Side-chain replacements in a minibinder against YPTS_1566

A proline on a strand of the target, ringed by aromatic side chains from the binder, was the most distinctive residue of the site. The target was the UPF0319 protein YPTS_1566 of Yersinia pseudotuberculosis serotype IB, and the binder was a helical miniprotein of 65 residues. All structures, and the effect of every replacement, were computed rather than measured.

The target sequence was: MTLKLTPEIDLLVVDGKNMSGSLLKGADSLELNSGMHQILFKVIKPLPTDPLVLYSSPPLIVVFNAHNTRSVAIKLPVINTLRDGHQFSKNPLYQLIGDNGHPLSVRHDVLRQDHLNNSTTLETVMAAYNVGKYNASVPAFAAIPPSPVSAVPGTTIPVAGVNTPHKTASLQGENVTEQMLQYWFLQANPETQKRFLIWAKKQPIH

The starting binder was: SRRSELAFEVFEAKFYERRDRARFFRAVDSGRASQKEIEAAFARYIRSRRRYEEAERRLERYENQ

The predicted pose of the binder on its target:
Amino acid sequence: MTLKLTPEIDLLVVDGKNMSGSLLKGADSLELNSGMHQILFKVIKPLPTDPLVLYSSPPLIVVFNAHNTRSVAIKLPVINTLRDGHQFSKNPLYQLIGDNGHPLSVRHDVLRQDHLNNSTTLETVMAAYNVGKYNASVPAFAAIPPSPVSAVPGTTIPVAGVNTPHKTASLQGENVTEQMLQYWFLQANPETQKRFLIWAKKQPIH
Amino acid sequence: SRRSELAFEVFEAKFYERRDRARFFRAVDSGRASQKEIEAAFARYIRSRRRYEEAERRLERYENQ
């Protein structure tokens, strides 16, 4: 099952696993197993206001079952003004939309100040939340999870495609190395460019 | 206004470019990201960098009319 992501969605915890160190936060999609999932996320959006501001929601918890859907998308209301942002922060009304275009049944909550501790990780916060029997608690995710080497916590994803978002990231892997080389070369000063070209001519080509 | 719309496009594109840039350099500096993860993060950063540069060019052209 594919979780479709838009730029304003900032994933924090998925099925009890912290996403803050994961590069999959920038992906267009996330592959998840069928069944129950719990997501902690924020909405972060630049607003066309005067002055220009960056809106950030409180942390939002949503629980859904991925049974009988190939994809899920988070549908947000329009947030363009400070009033829109304030209204969303006060009463976050959003939907999860399945591949048939219809809303999924969800449990949702807002992670409030009293759930946050000054010295704990988000994984620990979510584990405590899941013990607490709140609206979006999932007891199965209450354990402190081990830190897996896989790209996505709580899902089964092909190891060869550690970073395989719904779109073409893996298909561009070969061109990305060339793009990285070209990008850094063009950022270098002329003296460094000259030294690099001399070094490169001496390297074997495999 | 048209200028205000272009200025917002620059502000928005700059935010995504800076975020993707920070994510990429964090992956490189951590020493724990796979080669594929680094490549994907770089591809995202370069796409957002190009969008930011395009937004800046649009605003610059408008201001030079």

The binder's first helix covered that proline, Pro46, while its second helix reached target Leu23, Met180 and Trp184. Each variant was made from the working design, the best binder up to that point, and compared with it.

The first variant had leucine in place of binder Ala27, which rested against target Leu23. It was predicted to preserve affinity. The binder adopted a different pose, in which the leucine had no steady partner, so the larger side chain may not have fitted where alanine had.

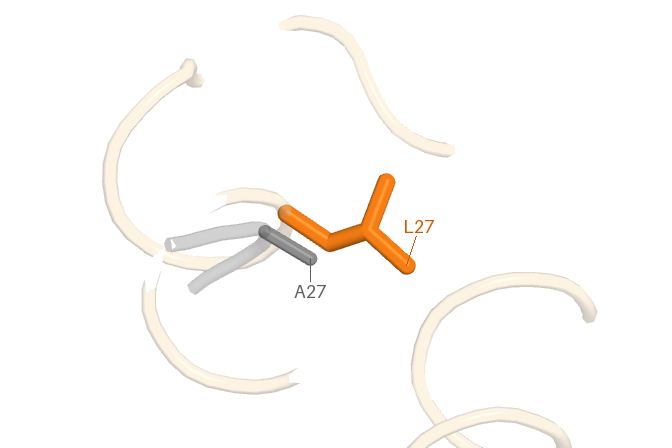
Leucine (orange) in place of Ala27 (gray), with the old binder laid onto the new pose and no target residue (blue in other close-ups) near enough to draw. Each close-up shows one of several predicted models, with close polar atoms joined by dashes; only those that persist from model to model count as bonds in the text.

The next variant combined glutamate in place of Arg23, glutamate in place of Ala40 and valine in place of Ala43. The arginine had formed a salt bridge with target Asp10 while lying against the like-charged target Lys25; neither alanine had a steady contact. According to the model, binding was essentially unaffected. Glu23 only grazed the target, Glu40 stayed free, and Val43 met target Val176. Relief of charge repulsion and new packing may have offset the lost bridge.

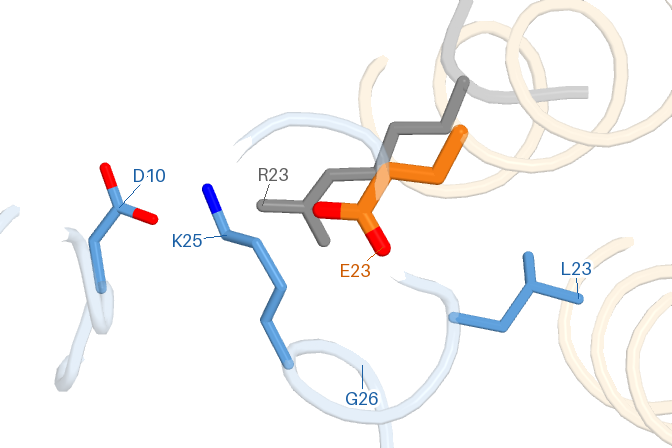
Glutamate in place of Arg23, with target Asp10, Leu23, Lys25 and Gly26.

Tyrosine in place of Glu37 was paired with threonine in place of Arg47, both on the second helix. Only the glutamate had steady partners, target Leu23 and Val162. Predicted affinity came out even with the working design. In a shifted pose, Tyr37 lay on target Pro153, Thr47 stayed free, and binder Arg23 lost its salt bridge, apparently an exchange of comparable contacts.

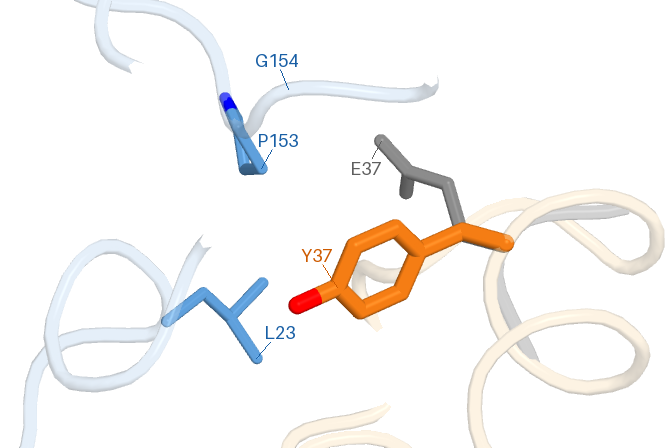
Tyrosine in place of Glu37, with target Leu23, Pro153 and Gly154 and the old binder laid onto the new pose.

Another variant carried tyrosine in place of Glu12, which lay against target Pro46, and glutamine in place of the unengaged Arg47. It was predicted to lower affinity greatly. The binder could not be placed with confidence, leaving no contacts to explain the loss. The earlier tolerance of threonine at position 47 cast suspicion on the bulky tyrosine, although neither replacement was tested alone.

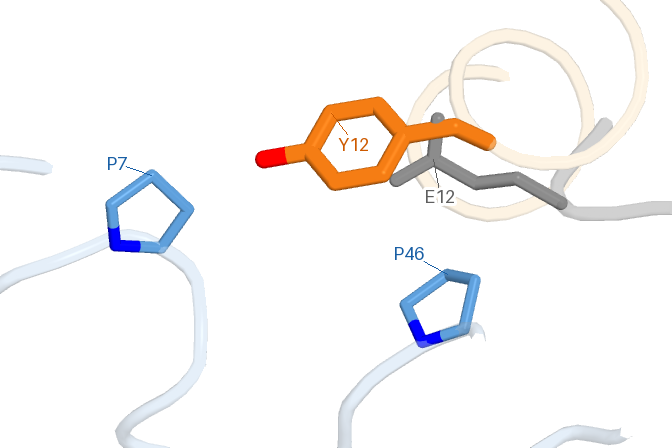
Tyrosine in place of Glu12, with target Pro7 and Pro46.

Asparagine in place of Glu39 altered a second-helix residue that touched target Val176 and hydrogen-bonded to target Thr177. Modelled binding was about the same. The shorter, neutral amide kept the valine contact and bonded to the backbone of target Gly173, so one hydrogen bond plausibly stood in for another.

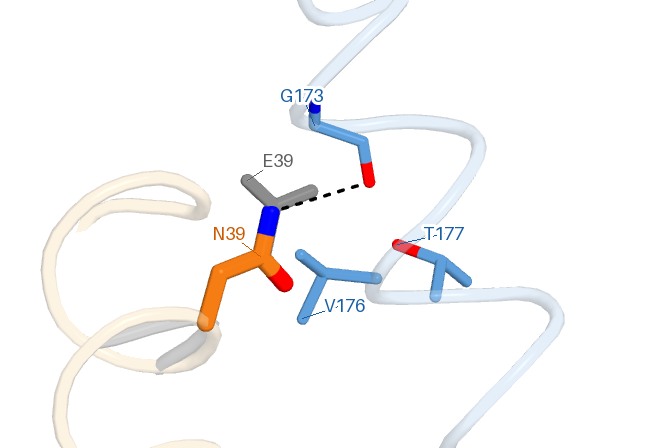
Asparagine in place of Glu39, with target Gly173, Val176 and Thr177 and the old binder laid onto the new pose.

Tyrosine in place of Phe8 added a hydroxyl to a first-helix ring lying across target Pro46, Leu47, Pro48 and Leu52. Computed affinity came out level with the working design. The ring kept these partners and gained a hydrogen bond to the Pro46 backbone. The pose also shifted, separating binder Glu39 from target Val176 and Thr177, which may have cancelled any benefit.

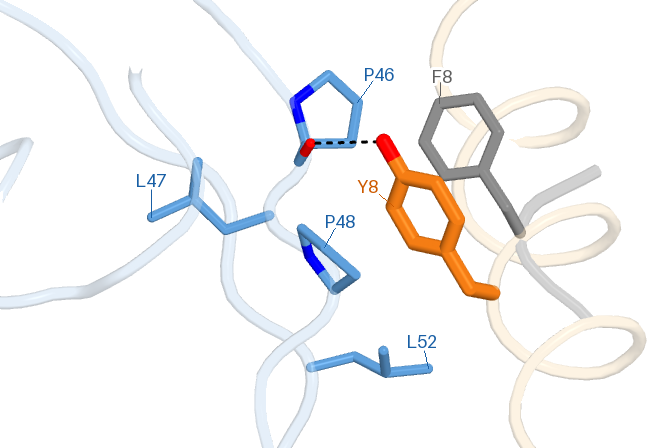
Tyrosine in place of Phe8, with target Pro46, Leu47, Pro48 and Leu52.

Tryptophan in place of Ala27, glutamine in place of Ala41 and methionine in place of Phe42 came together. Both alanines had touched target Leu23, and the phenylalanine had covered target Val176, Gln179, Met180, Tyr183 and Trp184. The prediction classed this variant as affinity-lowering. In a different pose, Trp27 and Gln41 had no steady partners, and Met42 lay on target Pro46, Leu52 and Leu54. Crowding around Leu23 was a possible cause, though the replacements were not separated.

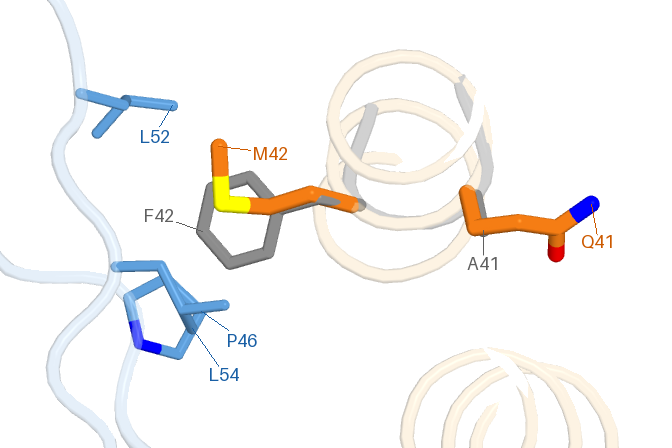
Methionine in place of Phe42 and glutamine in place of Ala41, with target Pro46, Leu52 and Leu54 and the old binder laid onto the new pose.

Asparagine in place of Arg23 removed the positive charge beside target Asp10 and Lys25. In the model, this left binding much as it was. The asparagine merely brushed target Leu23, Lys25 and Gly26 in a shifted pose. As with glutamate here, an attraction and a repulsion were removed together and may have balanced.

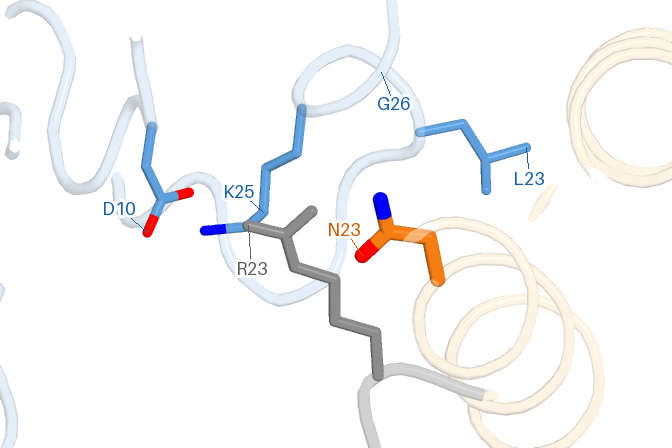
Asparagine in place of Arg23, with target Asp10, Leu23, Lys25 and Gly26.

The following variant had valine in place of Phe8, leucine in place of Arg19 and tyrosine in place of Arg44. Phe8 had covered the patch around target Pro46, while the arginines had hydrogen-bonded to the target backbone, Arg19 at Pro7 and Arg44 at Leu23 and Gly26. Predicted affinity fell far behind the working design. No reliable pose emerged, so the cause remained uncertain, but giving up a broad ring and both arginines at once probably removed too much anchoring.

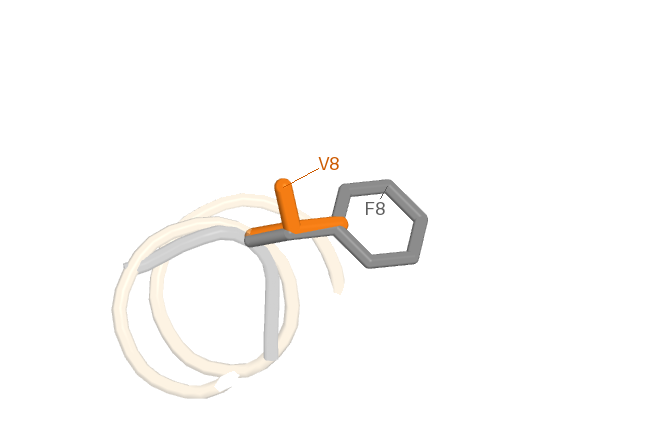
Valine in place of Phe8, with the old binder laid onto the new pose and no target residue near enough to draw.

Tryptophan in place of Tyr16 and methionine in place of Ala27 enlarged residues that touched target Pro7 and Leu23, respectively. The pair was predicted to lower affinity. Both kept their partners, and Trp16 also reached target Pro46, but the pose shifted, parting binder Arg23 from target Asp10 and binder Glu37 from target Leu23. The added bulk may have disturbed the surrounding fit.

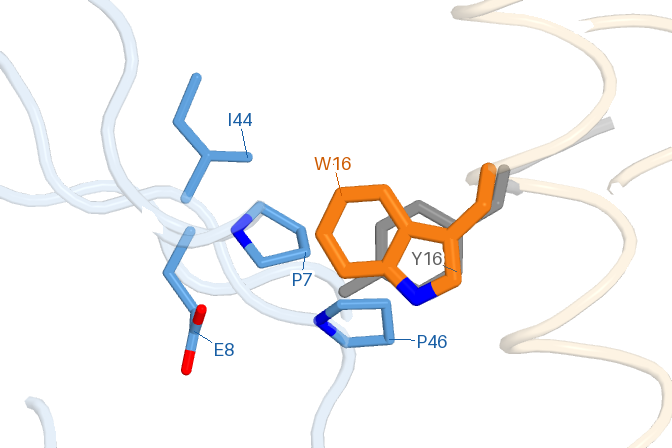
Tryptophan in place of Tyr16, with target Pro7, Glu8, Ile44 and Pro46.

Glutamine in place of Glu37 accompanied lysine in place of Arg44. The glutamate had touched target Leu23 and Val162, and the arginine had bonded to the backbone of target Leu23 and Gly26. According to the model, binding increased, and this variant became the working design. In a shifted pose, Gln37 stayed on Leu23, while Lys44 kept the Gly26 bond and formed a salt bridge with target Asp28. That charge pair was a plausible source of the gain, although a neutral amide beside leucine may also have helped.

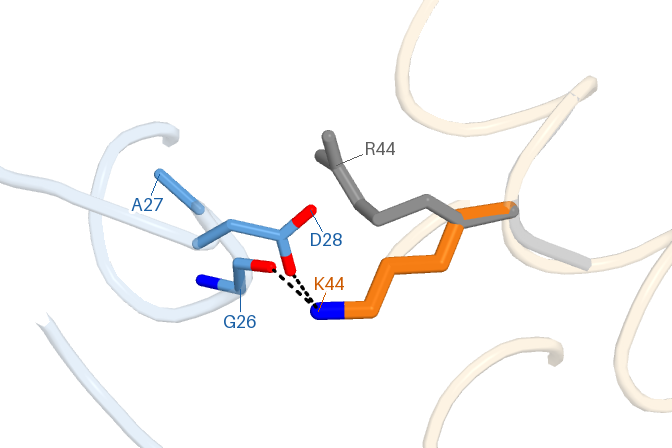
Lysine in place of Arg44, with target Gly26, Ala27 and Asp28 and the old binder laid onto the new pose.

Onto this background came asparagine in place of Arg23, aspartate in place of Arg26 and lysine in place of Ser48. Arg23 had bridged to target Asp10 and rested on target Gly26, Arg26 had grazed target Ser20, and Ser48 had no steady partner. Predicted affinity came out slightly ahead, and all three replacements were carried forward. Asn23 lay against target Lys25, Asp26 skimmed target Gly21, and Lys48 remained free. Less positive charge near Lys25 may have helped, though asparagine alone had earlier made little difference.

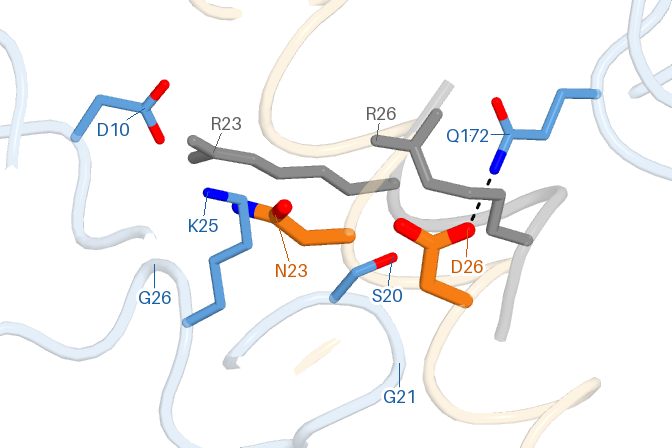
Asparagine in place of Arg23 and aspartate in place of Arg26, with target Asp10, Ser20, Gly21, Lys25, Gly26 and Gln172.

Tyrosine in place of Arg32, a loop residue that brushed target Pro148, was combined with alanine in place of Phe42, which by then lay on target Met180 and Trp184. The prediction classed this variant as affinity-preserving, and it was not retained. Tyr32 met target Val149, and Ala42 still touched Trp184. A shift in pose brought binder Arg21 to target Gly173 and binder Asp29 to target Lys167 and Ser170, perhaps compensating for the missing ring.

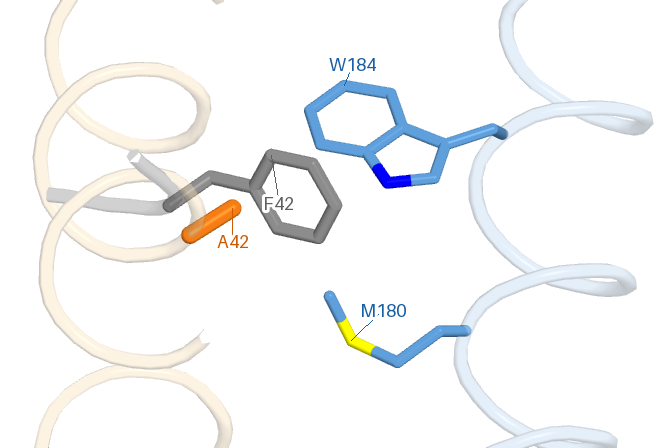
Alanine in place of Phe42, with target Met180 and Trp184.

Tyrosine in place of Phe15 modified a first-helix ring seated on target Ile44, Pro46 and Leu54. Modelled binding increased, and the replacement was kept. The ring retained its partners, while a shift in pose brought binder Tyr16 onto target Pro46 and binder Ala41 onto target Leu23. No hydrogen bond to the target appeared for the hydroxyl, so the gain may have come indirectly from better seating.

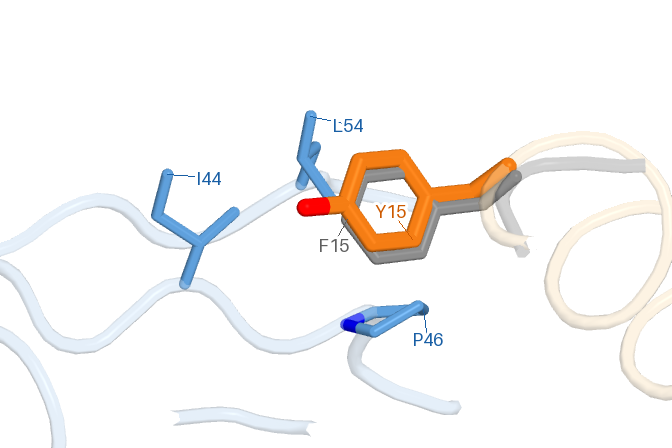
Tyrosine in place of Phe15, with target Ile44, Pro46 and Leu54.

This variant was the best design overall: SRRSELAFEVFEAKYYERRDRANFFDAVDSGRASQKQIEAAFAKYIRKRRRYEEAERRLERYENQ

It differed from the start by Tyr15, Asn23, Asp26, Gln37, Lys44 and Lys48. Its predicted binding was far better than that of the starting binder, with moderate confidence in the interface.

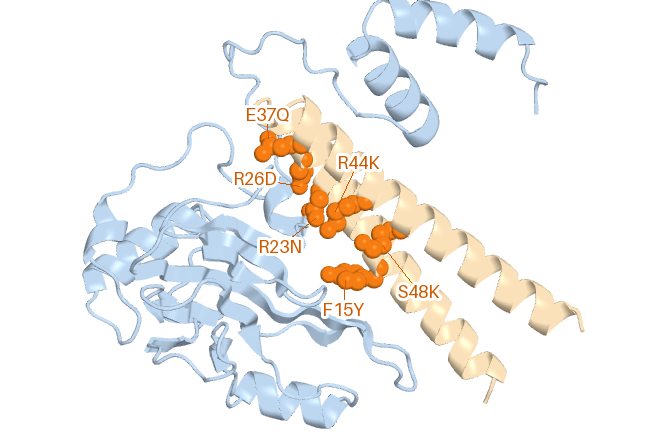
The final complex, with the target pale blue, the binder pale orange and the changed side chains as orange spheres.

Overall, the predictions favored aromatic rings at binder positions 8, 11, 15 and 16 around target Pro46, with tyrosine preferred at 15 and either phenylalanine or tyrosine at 8. Binder Glu12 and Arg19 were best left in place, on the limited evidence of combined replacements. Along the target loop and helix from Gly21 to Asp28, the favored binder residues were Lys44, paired with the aspartate, together with neutral Gln37 and, more tentatively, less positive charge at 23 and 26. Binder Phe24 and Phe42 covered the patch formed by target Met180 and Trp184, although the ring at 42 was dispensable in one combination. Small alanines at 27 and 41 suited target Leu23, and no variant that enlarged them improved. The predictions argued against combinations that added bulk at 12, 16, 27 or 41, or that removed the ring at 8 along with the backbone-binding side chains at 19 and 44.